User: Which surface of the target does this minibinder cover? The target is a bacterial dinitrogenase iron-molybdenum cofactor biosynthesis domain-containing protein.

Target: MKIAITAQGQTPQSTVDPRFGRAAWLLIHDDCDNSWESIDNIAGRDTAHGAGIQAAQKVADHGVEALITGAIGPKAFTSLTAGRIRIYHGATGTAQEALAAFKAGKLKEASEQDATGGV

Starting binder: SAEREMRRLLRAIIELERDAAAGADEQELRARFRRIAVRAEGYFSGEYARRPLIIELREHVERRRRERERRSQ

Here is the predicted structure of the unmutated complex.
């Protein structure tokens, strides 16, 4: 299972980013080999057609099944859920700590109501 | 263009359905469907929603989604 986490830097020790579409980095953990991949999202944050939709496409293109993130807009939320990508929020600390919290069942799954304040 | 993307997405979902019927790997099918569905969703509720291409695309996407749910039960 591949799990994406929005982060402020490119390593698992980086702090989670509370934004989805405008997050600096997407970090992807692969449960098969416990590896990490980092995807630069900085250049895509300021586009005329929604950073959130572009970030959602990046997440989908990398085979992600679960996303740990913060503020997310309604269009990005709808696109991600259309792709059967589950969205979790409430993580703090590093990306590594967020992954541990997710695996421990400590993060709540985001609902459509949660998707009103972000991108 | 939007027209080109709509045609590409329709072709992709039809090919996915064909490959599924031929016994393609379920994990690969799931990944392909994910990419299609995320990109298609924006066309279902806006200015393109009543275009014949989008009506057909939506039918394929929803049928595949319902088939996946049924098999998961």

Advisor: It covers two target helices and their adjoining loops. One helix presents A56, Q57, A60 and D61, the other T78, S79, A82 and G83, while the loops supply E65, R84 and I85. The binder's second helix lies across this patch, and its third passes near target R84. All structures and binding effects discussed here are computed predictions, not experimental measurements.

User: Taking the best design so far as the parent in each round, what does R39Q+R65M do?

Advisor: The pair is predicted to be strongly deleterious, so the parent stays. Binder R39 lies against target Q57 and forms a salt bridge with D61, while binder R65 hydrogen-bonds to the backbone of target A82. The variant has no reliable modelled placement. Losing the salt bridge may matter, but neither mutation is isolated.

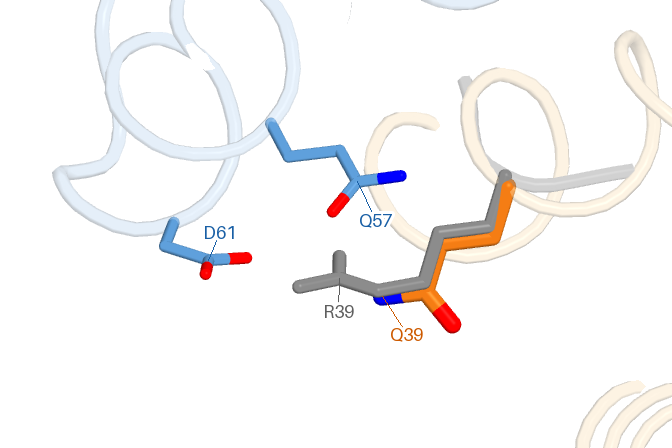
R39Q overlaid on the parent's pose near target Q57 and D61, with the old side chain gray, the new one orange and target residues blue. Only one of the repeated predictions is pictured each time, with dashes for its possible hydrogen bonds; the text follows the consensus of the predictions, so the two can differ.

User: What about A37L?

Advisor: It is predicted to be highly deleterious and is dropped. Binder A37 rests on target A82, and with leucine no convincing complex emerges. The gap probably fits a methyl group but little more.

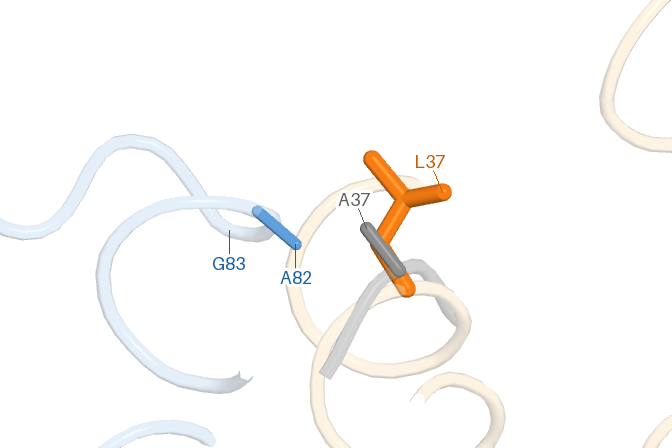
A37L beside target A82 and G83.

User: How does V38L+R65Y fare?

Advisor: A large deleterious effect is predicted, leaving the parent unchanged. Binder V38 nestles among target A56, Q57, A60 and S79. Leucine may crowd that hollow, and tyrosine may forfeit the hydrogen bond from binder R65, but the variant's position is too uncertain to tell.

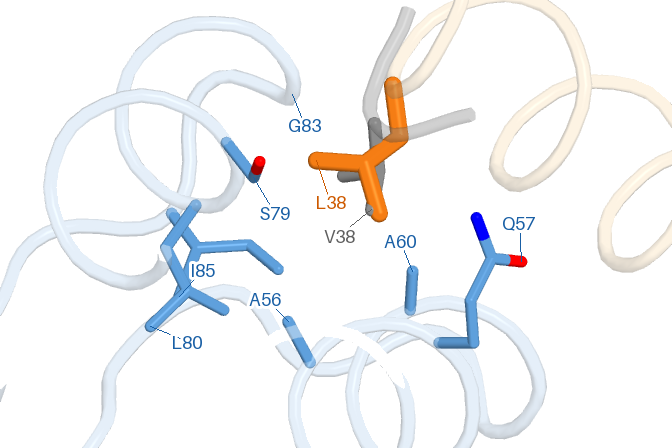
V38L among target A56, Q57, A60 and S79.

User: And F33L+R35L?

Advisor: This is predicted to be severely deleterious and is set aside. In the parent, F33 only grazes target A82, and R35 leans on target D61. The variant cannot be placed reliably. Removing a positive charge beside aspartate is a plausible cost, though the lost aromatic ring could also contribute.

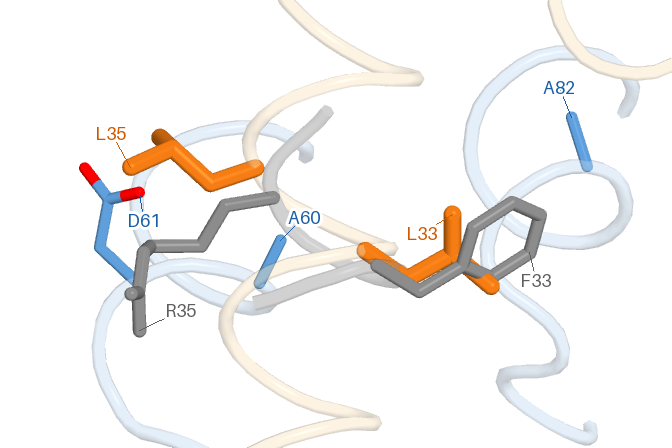
F33L+R35L overlaid on the parent's pose, with target A60, D61 and A82.

User: What happens with R65S+R68L?

Advisor: It is predicted to be strongly beneficial and becomes the parent. Binder R65, despite its hydrogen bond, puts a positive charge near target R84, whereas serine just brushes that residue. Binder R68 has no steady contact, but L68 packs against target R84, as binder F33 now does too. Less repulsion and more nonpolar cover for the target arginine's long side chain could both help, so the credit belongs to the pair.

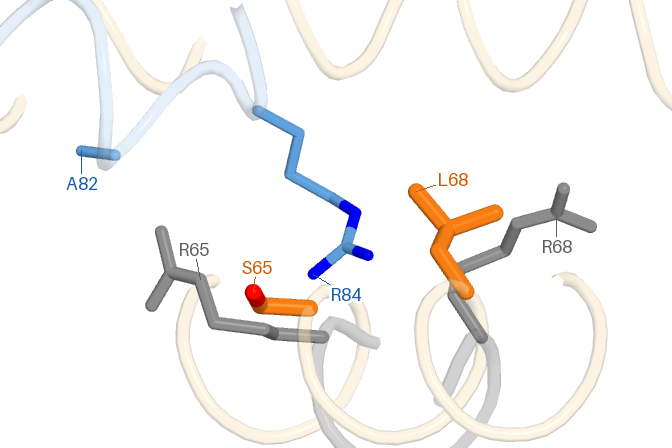
R65S+R68L near target A82 and R84.

User: What does A37E+R39M do?

Advisor: The prediction is sharply deleterious, and the parent stands. No dependable arrangement emerges, but the old contacts suggest two costs: glutamate brings bulk and charge against target A82, and methionine cannot keep the salt bridge to target D61.

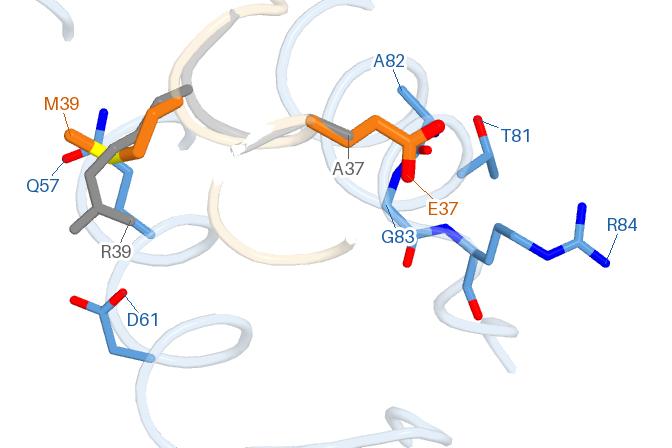
A37E+R39M overlaid on the parent's pose, with target Q57, D61 and A82.

User: How about R34A?

Advisor: This mutation is predicted to be beneficial and is carried forward. Binder R34 touches target A60, G63, V64, G83 and I85 and hydrogen-bonds to the V64 backbone. Alanine keeps only the contact with target G83, so the contacts don't explain the gain. Perhaps confining a long, charged side chain there costs more than its interactions return.

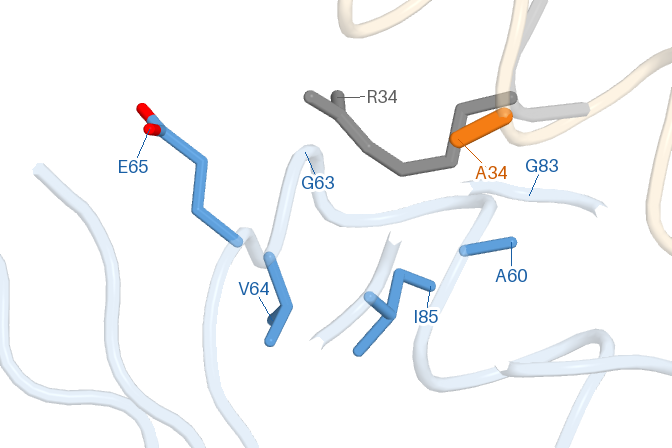
R34A with target A60, G63, V64, G83 and I85.

User: And A37W+E69R?

Advisor: Together they are predicted to be very deleterious, and neither is kept. In this parent, A37 lightly touches target A82 and G83, and E69 forms a salt bridge with target R84. The variant's placement is unresolved. Tryptophan probably lacks room, and arginine would turn a charge attraction into repulsion.

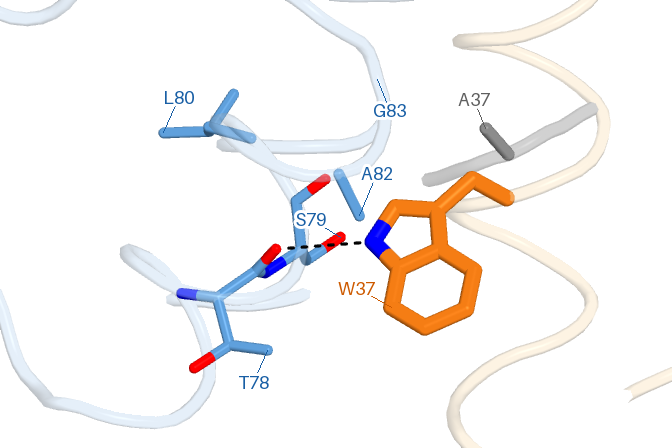
A37W near target T78, S79, A82 and G83.

User: What comes of R35V+R39T?

Advisor: It is predicted to be strongly deleterious, so both arginines stay. They contact target D61, and binder R39 also reaches target Q57. The variant yields no trustworthy complex. Short, neutral replacements would leave the aspartate without its positive partners, and both are beta-branched, which tends to suit helices poorly.

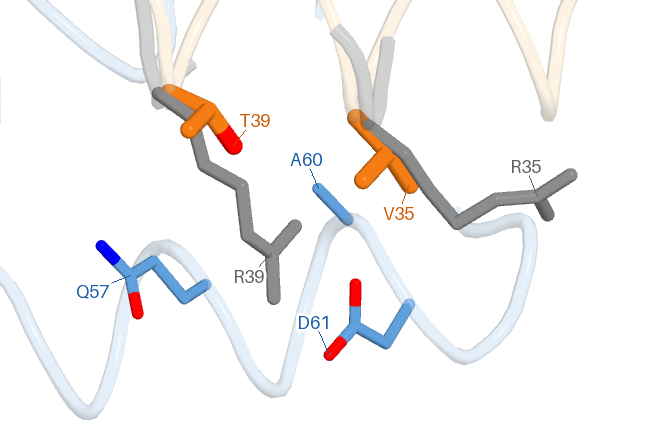
R35V+R39T overlaid on the parent's pose, with target Q57, A60 and D61.

User: How does F33R+A34T compare?

Advisor: The pair is predicted to be highly deleterious and is discarded. Binder F33 lies against target G83 and R84. Arginine instead hydrogen-bonds to the target A82 backbone and brings like charge near target R84, which also loses its contact with binder L68. Binder T34 adds contacts with target A60 and I85 and a hydrogen bond to the G83 backbone. Repulsion and lost packing may outweigh these additions.

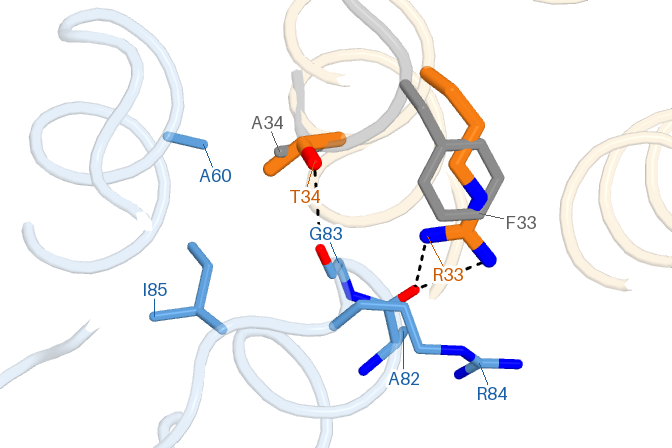
F33R+A34T with target A60, A82, G83, R84 and I85.

User: What about A34S+R35Y?

Advisor: A heavily deleterious result is predicted, and the parent remains. Serine puts a hydroxyl where alanine meets target G83, and tyrosine removes the positive charge beside target D61. Either could hurt, but without a credible bound structure the cause stays open.

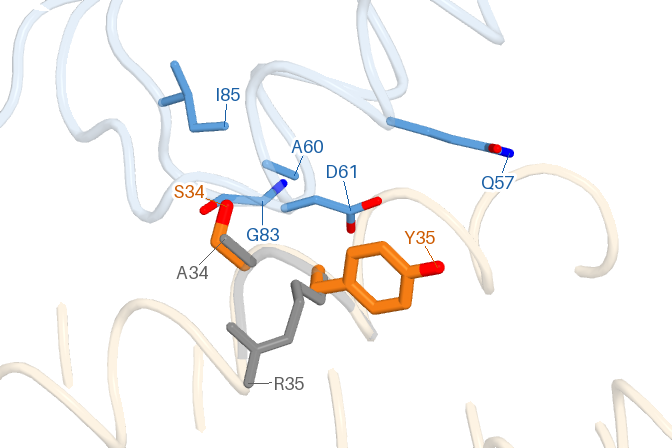
A34S+R35Y overlaid on the parent's pose, with target A60, D61 and G83.

User: What does E41A+G42P do?

Advisor: It is predicted to be beneficial, giving a new parent. Binder E41 contacts target T78, S79 and A82, while alanine keeps only S79. Binder G42 has no steady partner, but proline reaches target I53. Binder A37 also settles against target A82, and the V38 backbone gains a hydrogen bond to target S79. Trimming the glutamate may let the helix sit closer, although this round cannot separate the mutations.

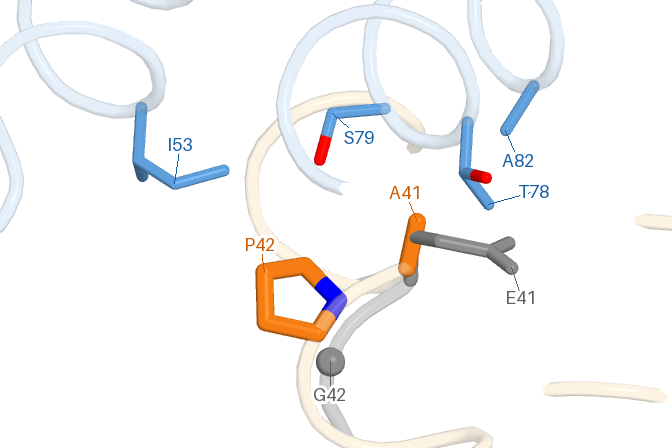
E41A+G42P with target I53, T78, S79 and A82.

User: And P42A?

Advisor: That is predicted to be neutral, so proline stays. Alanine gives up the contact with target I53 at little apparent cost. This suggests that the previous gain depends neither on that contact nor on proline specifically. It could come from E41A, from replacing the flexible glycine, or from both.

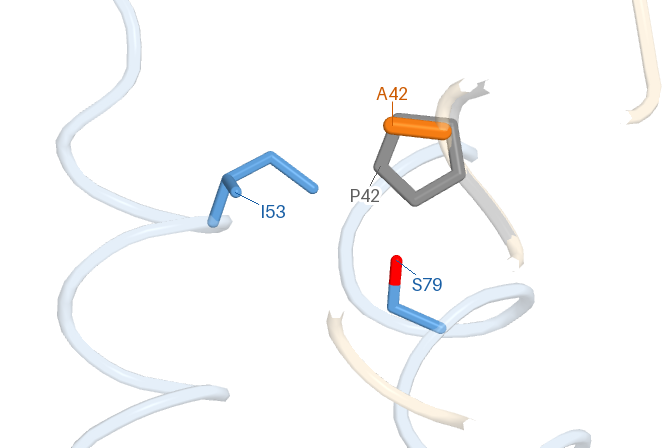
P42A near target I53 and S79.

User: What does V38L do alone?

Advisor: By itself it is predicted to be strongly deleterious, and valine is retained. Leucine keeps the contacts with target A56, Q57 and S79, including the backbone hydrogen bond, but trades target A60 for L80. Since both side chains are hydrophobic, shape is the likely issue: compact valine seems to fit better between the target helices.

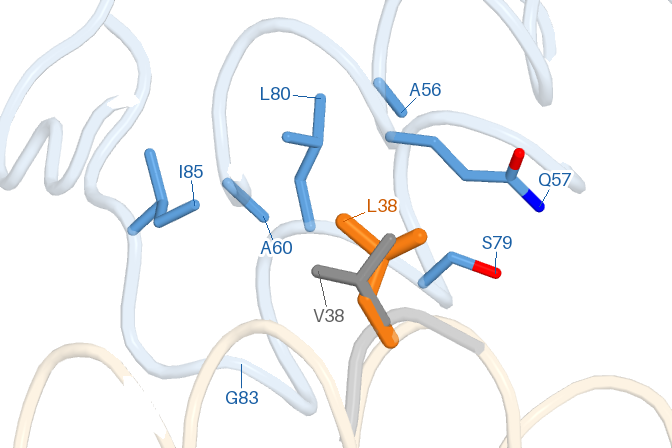
V38L among target A56, Q57, A60, S79 and L80.

User: How does R39F+P42H fare?

Advisor: This combination is predicted to be severely deleterious and is not adopted. Phenylalanine still touches target Q57 but loses the salt bridge to D61, and histidine makes no lasting contact. Because P42A sheds the target I53 contact harmlessly, the salt bridge is the likelier cause, though histidine may carry its own cost.

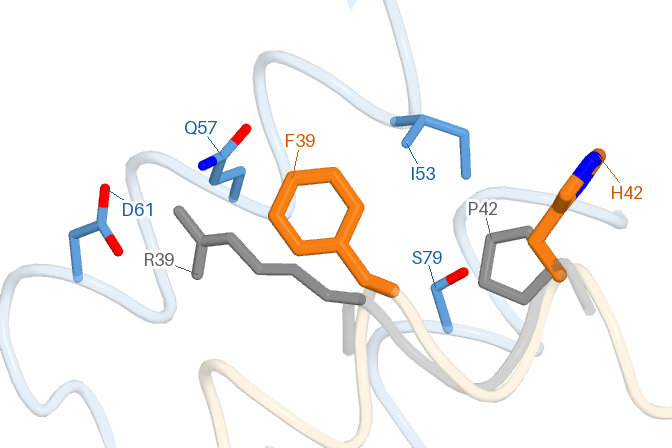
R39F+P42H with target I53, Q57, D61 and S79.

User: What about A37H?

Advisor: The predicted effect is very deleterious, so alanine stays. Histidine keeps the contact with target A82 and adds a hydrogen bond to its backbone. However, binder F33 loses target G83 and R84, and binder A41 loses target S79. The ring seems to prop the interface open, in keeping with the poor showing of variants carrying leucine, glutamate or tryptophan here.

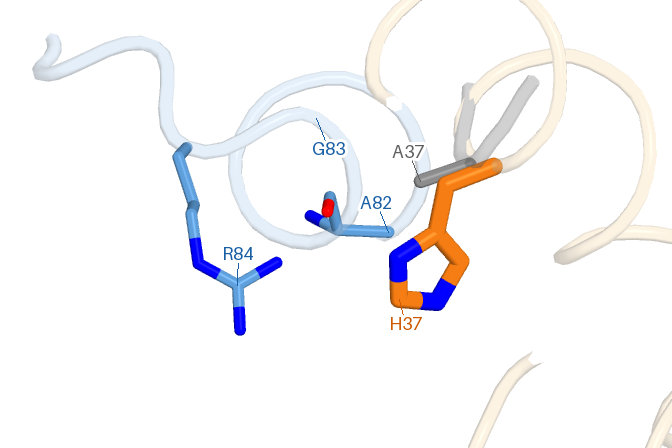
A37H beside target A82, G83 and R84.

User: And R35M+E69L?

Advisor: These are predicted to be highly deleterious together, leaving the parent in place. The binder shifts, and M35 meets target Q57 instead of D61. Binder L69 only skims target R84, with the salt bridge gone. Binder L68 loses that arginine too, and binder R30 no longer holds a like charge near it. The charged R35 and E69 may help keep the binder aligned.

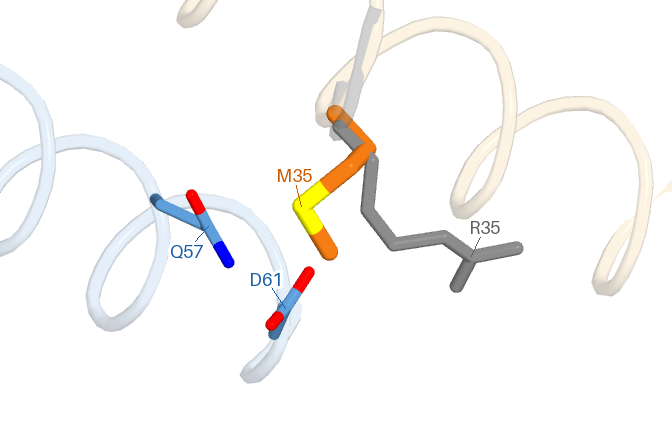
R35M near target Q57 and D61, with the parent overlaid on the new pose.

User: What happens with V38H?

Advisor: It is predicted to be strongly deleterious and is rejected. Valine fills the hollow lined by target A56, Q57, A60 and S79, whereas the histidine variant finds no well-defined position. A larger, polar ring probably suits this small, mostly nonpolar space badly.

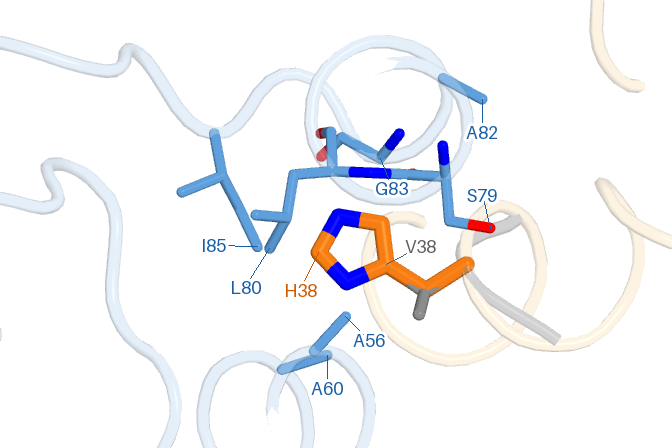
V38H overlaid on the parent's pose, with target A56, A60, S79 and L80.

User: Which design is best overall?

Advisor: The one carrying R34A+E41A+G42P+R65S+R68L. Relative to the start, this set is predicted to be strongly beneficial, and the interface is modelled with confidence.

Final binder: SAEREMRRLLRAIIELERDAAAGADEQELRARFARIAVRAAPYFSGEYARRPLIIELREHVERRSRELERRSQ

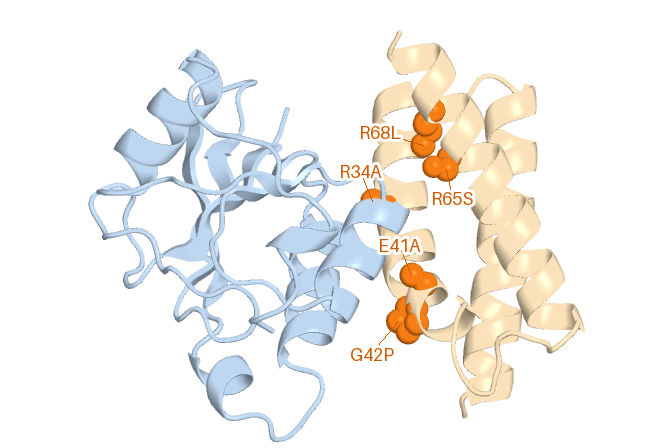
The whole final complex, with the target pale blue, the binder pale orange and side chains that differ from the start as orange spheres.

User: So what does this target want from a binder?

Advisor: The predictions favor a close-fitting helix with small side chains at its center. Binder V38 sits between the two target helices, while A34, A37 and A41 lie against target G83, A82 and S79 respectively. Binder position 42 accepts proline or alanine about equally.

On either side, they favor complementary charge. Binder R35 and R39 flank target D61, with R39 making the salt bridge. Binder E69 pairs with target R84, while binder F33 and L68 give that arginine nonpolar cover and S65 keeps a neutral side chain nearby. These flanking preferences come from paired mutations, so each position's share is less certain.

The predictions argue against enlarging binder positions 37 or 38, stripping the charged partners from target D61 or R84, and adding positive charge beside target R84. They also caution against judging a mutation by its new contacts alone, since an extra hydrogen bond can come at the expense of neighboring packing.